# A nanobody against the protein component of ribonuclease P

Let's begin with the surface our nanobody covered. It belonged to the protein component of ribonuclease P from Pseudomonadota, and it combined a helix, several strands and nearby loops, with hydrophobic side chains lying among lysines and arginines. Every structure and binding outcome you will meet here was predicted computationally, and none was measured in an experiment.

The target sequence: MSNHFGRHKRLLSASDYRVVFSGASLRAGQNEFLLLARSNNCGHHRLGLAVAKKHVRHATQRNRIKRGAREAFRHLPDSEPGLDIIFLTRPGAAKTSNDVYTRDLPRQLQRLCSKAAVQADTPS

The starting nanobody: QVQLQESGGGLVQAGSSLRLACAATGSTFDIISMGWYRQAPGKQRGMVAIIYKSGFTEYADSVKGRFTISRDNAKNTVYLQMNSLKPEDTATYYCHASTLRKVGGDWEIYGYWGQGTQVTVSS

The two are predicted to dock like this:
């Protein structure tokens, strides 16, 4: 129960996604994916997925990417500030390497949280 | 449906500048990014510049410092200022818009393309 990736940790509505796309102040990523994020007031991180069909044409591969991204997020420790994060695919997403989702994505998620902490503490 | 119309292409000498424009019409509310791709004869279409709704930008390494993408949100129009043009920049330039849509309980990105505008840079 406490270890589940529940609905409260997901971006669910169009409005949730639009708020991040319009107001993101943080990004991280590499050739396969982009992370866009903004601080939230939820006390925990939330994840939304946006996988581009033009980058990954086969539905089975898109589902594998979504599962990999969710698994990487599930292992992300809570931190302050809580972030609303969108995972987007890039043209390199057609790669079959599992290291992208098991090694690189967790590193980039942690980097994103570190950037958020610095941004929140940095005077203007 | 999103329709994209490019303008501003042409024939110029190396070292010159051009400004491309792309106007989006139709169902523009769900656009999350717009940008420019280019394709030279015999080559694959490659990214040149992208601007996201939040204001973040991306550039191909080959154009960094020379090209600038900008956006007029009120007009749903993006611009590509191309300075210090080189013969290697010769290509058809295509506008692209990414939209967010919900399909089968999941969010997906769909893209739309313009017809393209020719940029030719002579030495």
């Amino acid at each position: 129960m406490s270890n589940h990736f529940g609905r409260h940790k997901r971006l669910l509505s169009a409005s949730d996604y639009r708020v991040v796309f319009s107001g993101a102040s943080l990004r991280a990523g590499q050739n396969e994916f982009l992370l866009l994020a903004r601080s939230n007031n939820c006390g925990h991180h939330r994840l939304g997925l946006a996988v581009a069909k033009k980058h990954v044409r086969h539905a089975t591969q898109r589902n594998r990417i979504k599962r990999g991204a969710r698994e990487a997020f599930r292992h992300l420790p809570d931190s302050e500030p809580g972030l609303d994060i969108i995972f987007l695919t890039r043209p390199g997403a057609a790669k079959t390497s599992n290291d992208v989702y098991t090694r690189d994505l967790p590193r980039q998620l942690q980097r994103l949280c570190s950037k958020a902490a610095v941004q929140a503490d940095t005077p203007s | 449906q999103v329709q994209l119309q490019e303008s501003g292409g042409g024939l110029v000498q190396a070292g010159s500048s051009l400004r491309l424009a792309c106007a989006a019409t139709g169902s523009t509310f769900d656009i999350i990014s717009m940008g420019w791709y280019r394709q030279a004869p015999g080559k694959q279409r490659g990214m040149v510049a992208i601007i996201y709704k939040s204001g973040f930008t991306e550039y191909a390494d080959s154009v960094k410092g020379r090209f600038t993408i900008s956006r007029d949100n009120a007009k749903n129009t993006v611009y590509l200022q191309m300075n210090s043009l080189k013969p290697e920049d010769t290509a058809t330039y295509y506008c692209h818009a990414s939209t967010l849509r919900k399909v089968g309980g999941d969010w997906e990105i769909y893209g739309y393309w313009g017809q393209g505008t020719q940029v030719t840079v002579s030495s």

Numbering runs sequentially along each chain, without an antibody scheme. In the starting model, CDR1 lay against the target's helix at Arg18 and Phe21, CDR2 covered the stretch from Ala24 to Arg27, and CDR3 reached Tyr17, Lys54 and Lys66. A script chose the changes, and each trial was built on and compared with the best design so far, which I'll call the reference.

## 1. D106I

For the D106I variant, predicted affinity fell relative to the reference. The binder's Asp106, in CDR3, had formed salt bridges with the target's Lys66 and Arg70. Isoleucine has no charge to offer them, which plausibly explains the loss, although the variant could not be docked with confidence.

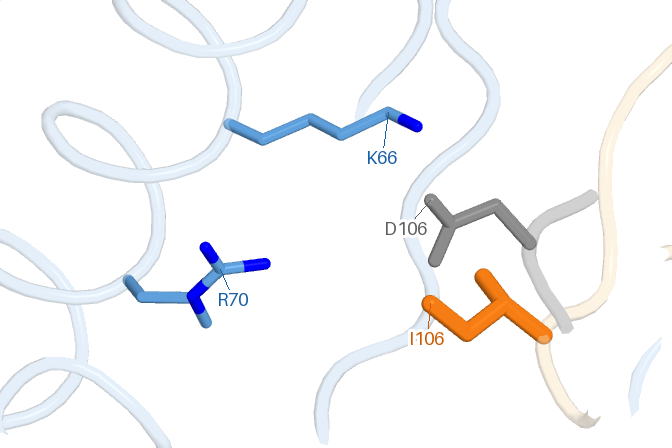
D106I beside the target's Lys66 and Arg70, with the old side chain in gray, the new one in orange and target residues in blue. In every panel, a dashed line is a polar contact in that particular model; only those that persist from model to model count as bonds in the text.

## 2. S54K

The verdict on S54K was reduced predicted binding. In CDR2, the binder's Ser54 had made a backbone-to-backbone hydrogen bond with the target's Phe21 and rested against Ala24. The lysine variant had no reliable placement, so I can only infer that a long, charged side chain fitted poorly where the backbones came so close.

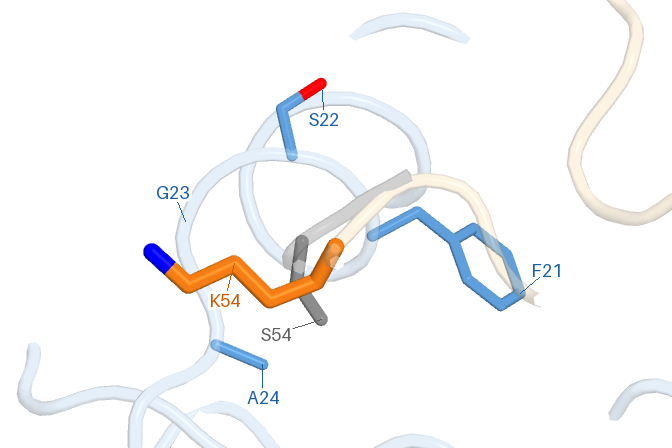
S54K with target residues Phe21 through Ala24.

## 3. F56Y

The F56Y variant lost affinity in the prediction. The binder's Phe56, also in CDR2, had lain across target residues Ala24 through Arg27 and against Leu36. Tyrosine adds only a hydroxyl, yet the complex became uncertain. Perhaps the site had neither room nor a partner for that polar group.

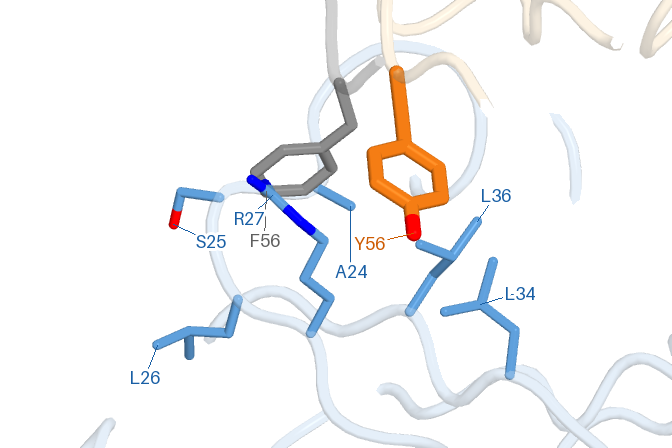
F56Y with target residues Ala24 through Arg27, Leu34 and Leu36.

## 4. F56W

With the binder carrying F56W, its modelled affinity fell. Again, no dependable arrangement replaced the packing of the binder's Phe56. Both substitutes were larger and brought a polar group, suggesting that this patch suited a plain phenyl ring.

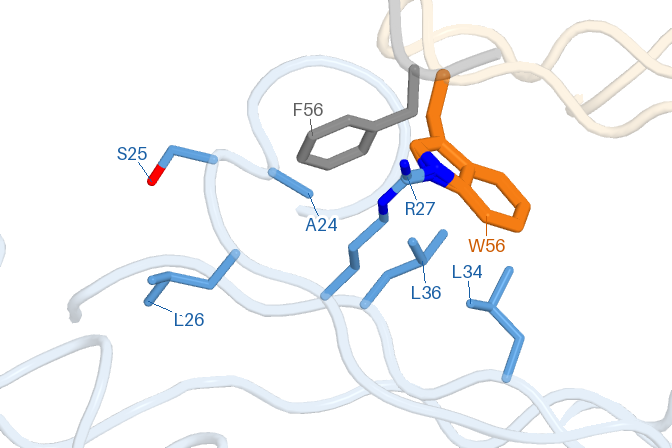
F56W with target residues Ala24 through Arg27, Leu34 and Leu36.

## 5. W107F

For W107F, computed affinity rose. The binder's Trp107, in CDR3, had packed against the target's Ser13, Ala14 and Tyr17, and phenylalanine kept those partners. The smaller ring may have settled more easily against the helix, but the contacts alone don't explain the gain. This variant became the reference.

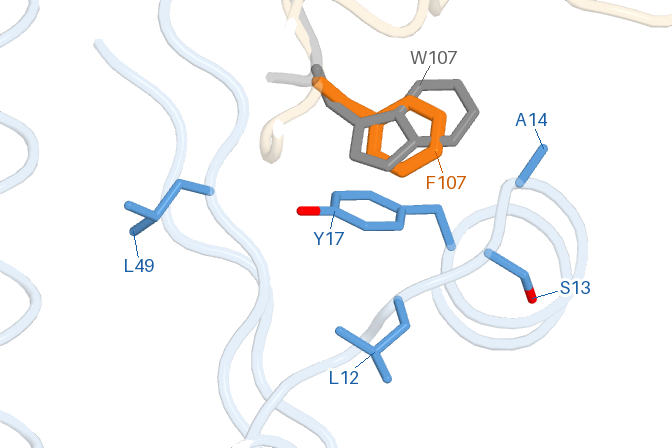
W107F with the target's Leu12, Ser13, Ala14, Tyr17 and Leu49.

## 6. S54Y

The verdict on S54Y was sharply reduced predicted binding. Where the binder's serine had sat close to the target's Phe21 and Ala24, tyrosine left no trustworthy model of the complex. As with lysine, bulk probably kept the backbones from meeting.

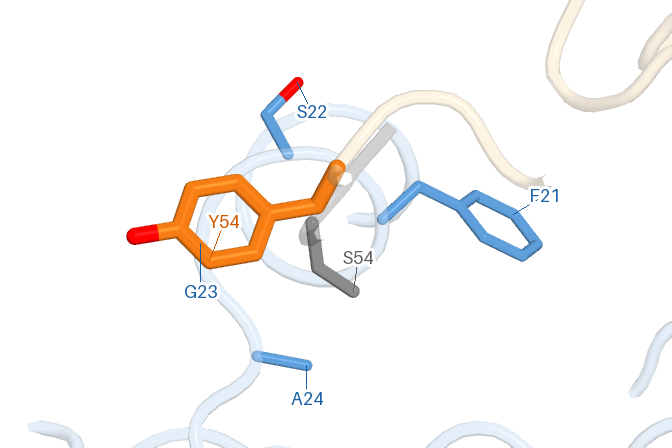
S54Y with target residues Phe21 through Ala24.

## 7. F29L

The F29L variant roughly kept its predicted affinity. The binder's Phe29, in CDR1, had leaned on the target's Arg18, whereas leucine only grazed it. That packing apparently contributed little, and the reference stayed as it was.

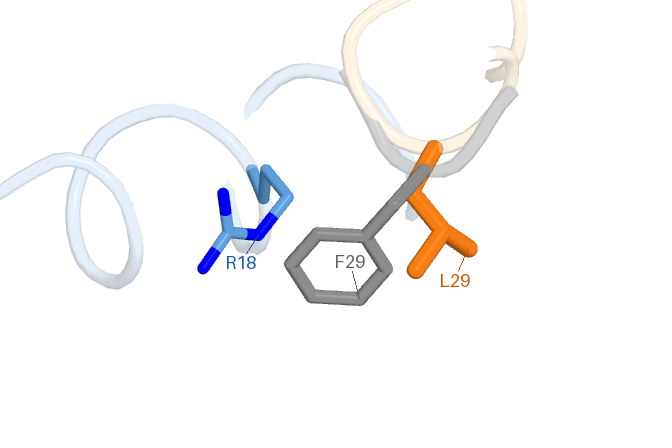
F29L beside the target's Arg18.

## 8. S33Y

When the binder carried S33Y, its expected affinity rose. Its Ser33, in CDR1, had made no lasting contact, while tyrosine just reached the target's Lys54 and Leu88. Elsewhere, the binder's Leu100 lost its packing on the target's Phe21. The ring may have filled spare space, though such light contacts are a thin explanation. The change was carried forward.

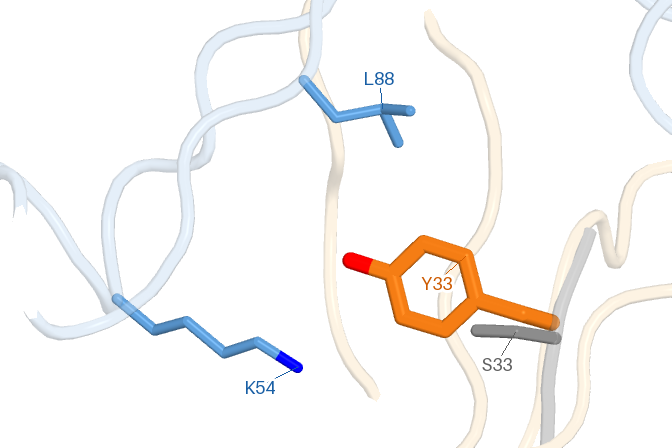
S33Y with the target's Lys54 and Leu88.

## 9. D30N

For D30N, predicted affinity stayed about level. The binder's Asp30, in CDR1, had formed a salt bridge with the target's Arg18, and neutral asparagine held no stable contact. So here was a charge pair that seemed dispensable, perhaps because water competed for it. The reference kept its aspartate.

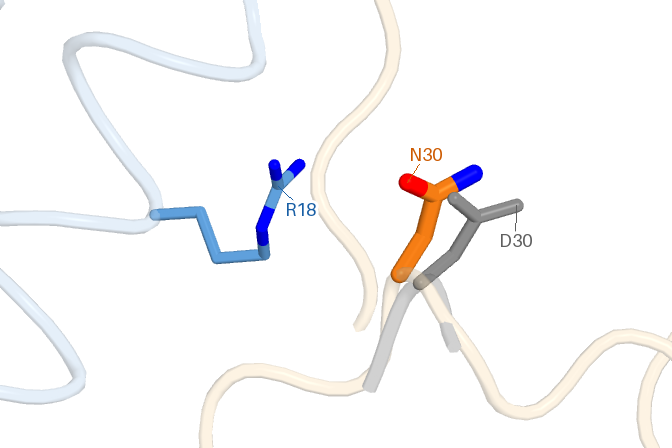
D30N beside the target's Arg18.

## 10. E58D, I109V and G111D

The verdict on E58D, I109V and G111D together was improved predicted binding. In the binder's CDR2, Asp58 preserved the glutamate's salt bridge with the target's Arg90. In CDR3, Val109 packed on the target's Ala50 and Ala52, as isoleucine had. The binder's Gly111 had lacked a steady partner, but aspartate lay against the target's Lys54 and formed a salt bridge with it. The binder's Tyr33 also settled onto the target's Leu88.

The new charge pair is a tempting explanation, but no variant isolated it. All three changes entered the reference.

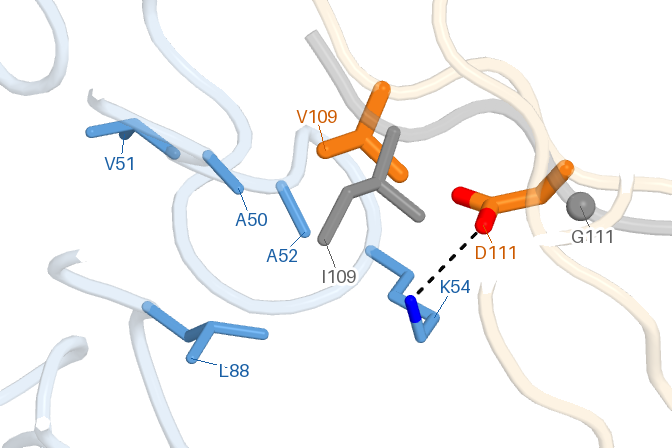
I109V and G111D with target residues Ala50 through Ala52, Lys54 and Leu88.

## 11. F29L, S54A and Y110P

The variant with F29L, S54A and Y110P gained affinity in the model. The binder's Leu29 again only brushed the target's Arg18. Its Ala54 kept the backbone bond to the target's Phe21 and the packing on Ala24, consistent with a need for something small. Position 110, in CDR3, had no persistent contact as tyrosine or proline, though proline might have stiffened the loop.

Other contacts shifted too. The binder's Asp58 gained a salt bridge to the target's Arg27, and its Lys102 a hydrogen bond to the backbone of Leu12. The binder's Tyr37, Tyr52 and Asp106 let go of the target's Lys54, Leu36 and Arg70, respectively. We can't credit any single change, and all three were kept.

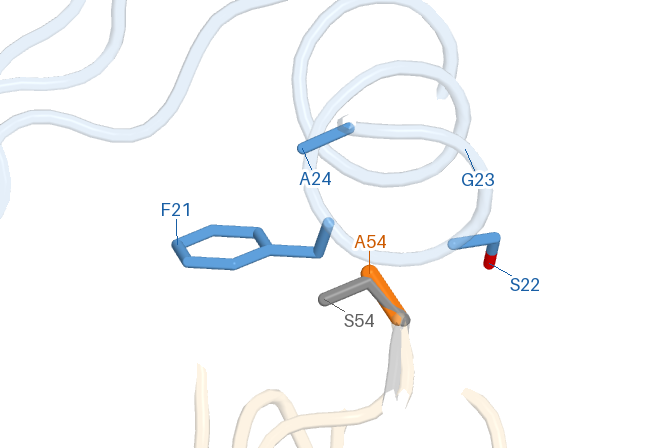
S54A with target residues Phe21 through Ala24.

## 12. D30N, K53V and R101V

With D30N, K53V and R101V in the binder, its computed affinity held about steady. Binder residue 30 now barely reached the target's Arg18 as either aspartate or asparagine. In CDR2, the binder's Lys53 had skimmed the target's Phe21 and Ser22, and valine packed on Ser22. Position 101, in CDR3, had no steady partner before or after.

The binder's Glu108 picked up the target's own Lys53, while its His96 lost the target's Lys54. These shifts may have cancelled, and none of the changes was kept.

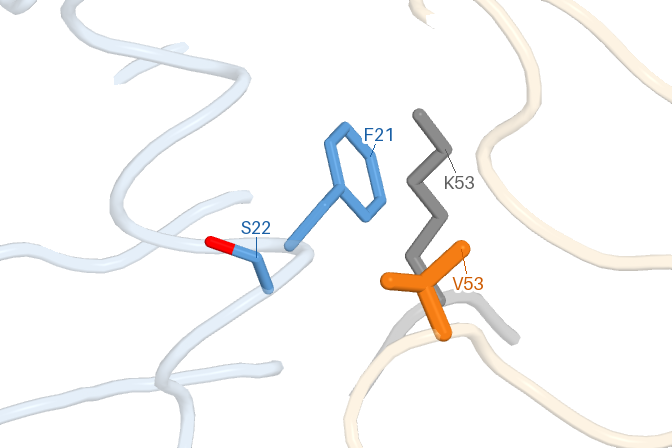
K53V with the target's Phe21 and Ser22.

## 13. K53V

For K53V alone, predicted affinity stayed roughly level. Valine turned the lysine's glancing contacts into packing on the target's Phe21 and Ser22. The binder's Leu100 regained the target's Phe21, but its His96 again lost Lys54. Extra packing brought no clear benefit, so the reference stood.

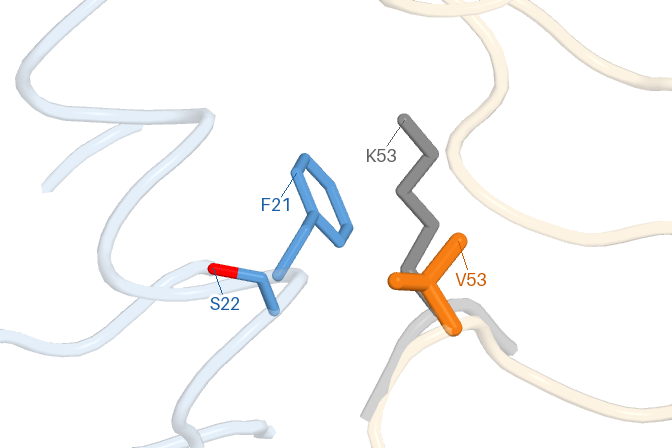
K53V on its own, with the target's Phe21 and Ser22.

## 14. F107V

The verdict on F107V was essentially unchanged predicted binding. The binder's Phe107 had by now covered target residues Leu12 through Ala14 and Tyr17, whereas valine kept Tyr17 and reached Ala50. The binder's Lys102 took over the target's Ser13 and Ala14, possibly compensating for the missing ring. Its Leu100 again gained the target's Phe21, and its His96 lost Lys54. A compact hydrophobic residue seemed sufficient, but phenylalanine stayed.

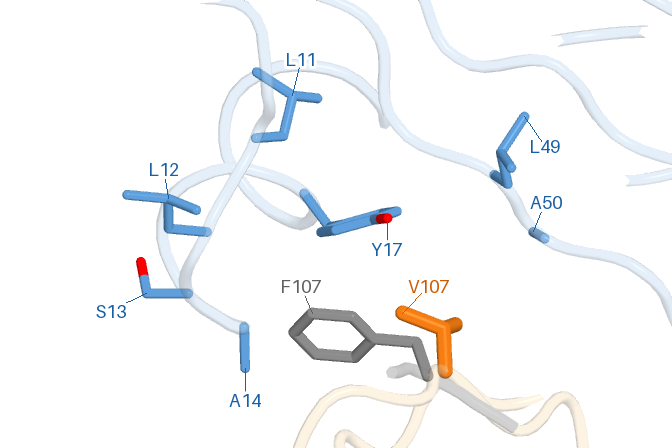
F107V with target residues Leu11 through Ala14, Tyr17, Leu49 and Ala50.

## 15. K53V, G104R and D106E

The variant with K53V, G104R and D106E about kept its modelled affinity. The binder's Val53 packed on the target's Ser22, and position 104, in CDR3, had no lasting contact as glycine or arginine. Glu106 preserved the aspartate's salt bridge to the target's Lys66. The binder's Leu100 and His96 shifted as in the previous trial.

Set beside D106I, this suggests that charge mattered more than length at binder position 106. The reference was unchanged.

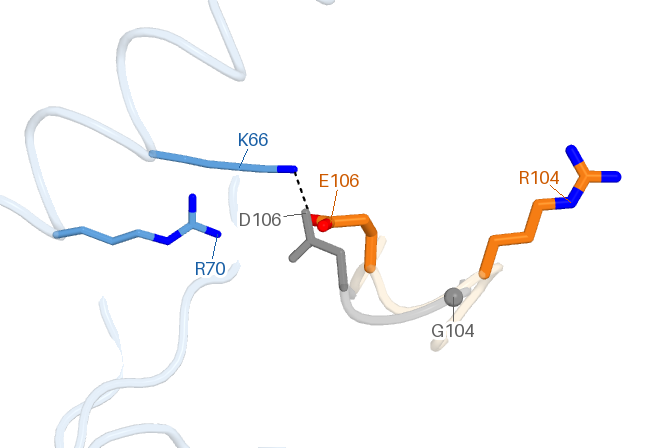
D106E and G104R with the target's Lys66 and Arg70.

## 16. Y52W

Once the binder carried Y52W, its predicted affinity rose. Its Tyr52, in CDR2, had packed on the target's Leu34, and tryptophan extended that to Leu36 and Leu88. The broader ring probably covered these strand leucines better.

The binder's Leu100 also recovered the target's Phe21. In exchange, the binder's Tyr33 lost a hydrogen bond to the target's Lys54 and its packing on Leu88, and its Thr57 lost a backbone hydrogen bond to Arg27. The change was kept.

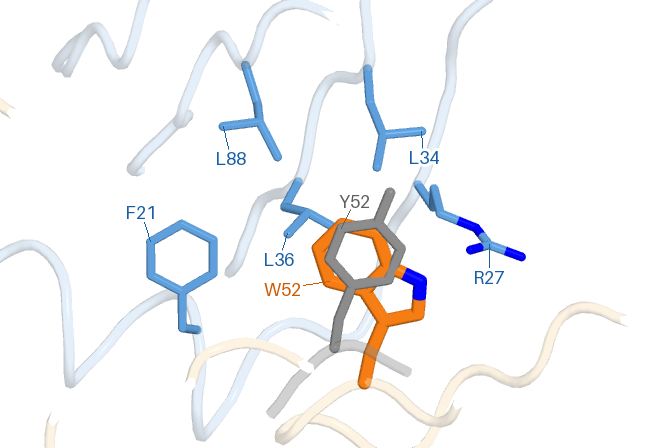
Y52W with the target's Phe21, Arg27, Leu34, Leu36 and Leu88.

## What this target wants from a binder

That variant was the best overall, with a confidently modelled interface and far better predicted binding than the start. It carried F29L, S33Y, Y52W, S54A, E58D, W107F, I109V, Y110P and G111D.

The final sequence: QVQLQESGGGLVQAGSSLRLACAATGSTLDIIYMGWYRQAPGKQRGMVAIIWKAGFTDYADSVKGRFTISRDNAKNTVYLQMNSLKPEDTATYYCHASTLRKVGGDFEVPDYWGQGTQVTVSS

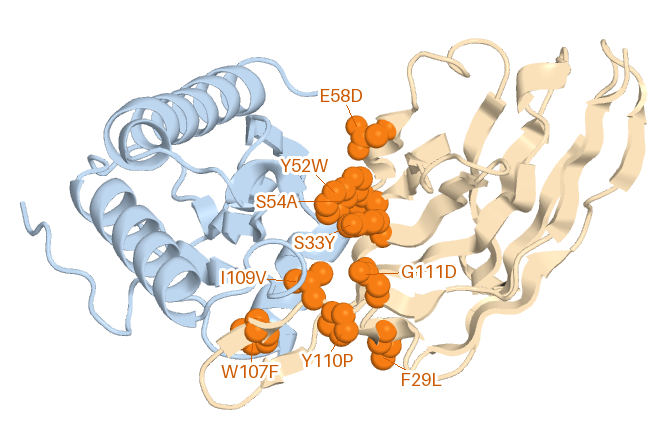
The whole final complex, with the target in pale blue, the binder in pale orange and side chains that differ from the start as orange spheres.

So what should you take away? In CDR2, the predictions favored tryptophan at 52 over the target's leucines, a small residue at 54 beside its Phe21 backbone, and phenylalanine at 56 across its Ala24 to Arg27. In CDR3, they favored a hydrophobic residue smaller than tryptophan at 107, against the target's Tyr17, and an acidic one at 106, facing its Lys66.

The best model also paired the binder's Asp58 and Asp111 with the target's Arg27 and Lys54, and packed the binder's Ile32 and Leu100 on the target's Phe21, though none of these was tested alone. Tyrosine at binder position 33 helped when introduced, while 29, 30 and 53 tolerated the substitutions tried. The predictions argued against bulk at binder position 54, a larger or more polar ring at 56, and trading the charge at 106 for a hydrophobic side chain.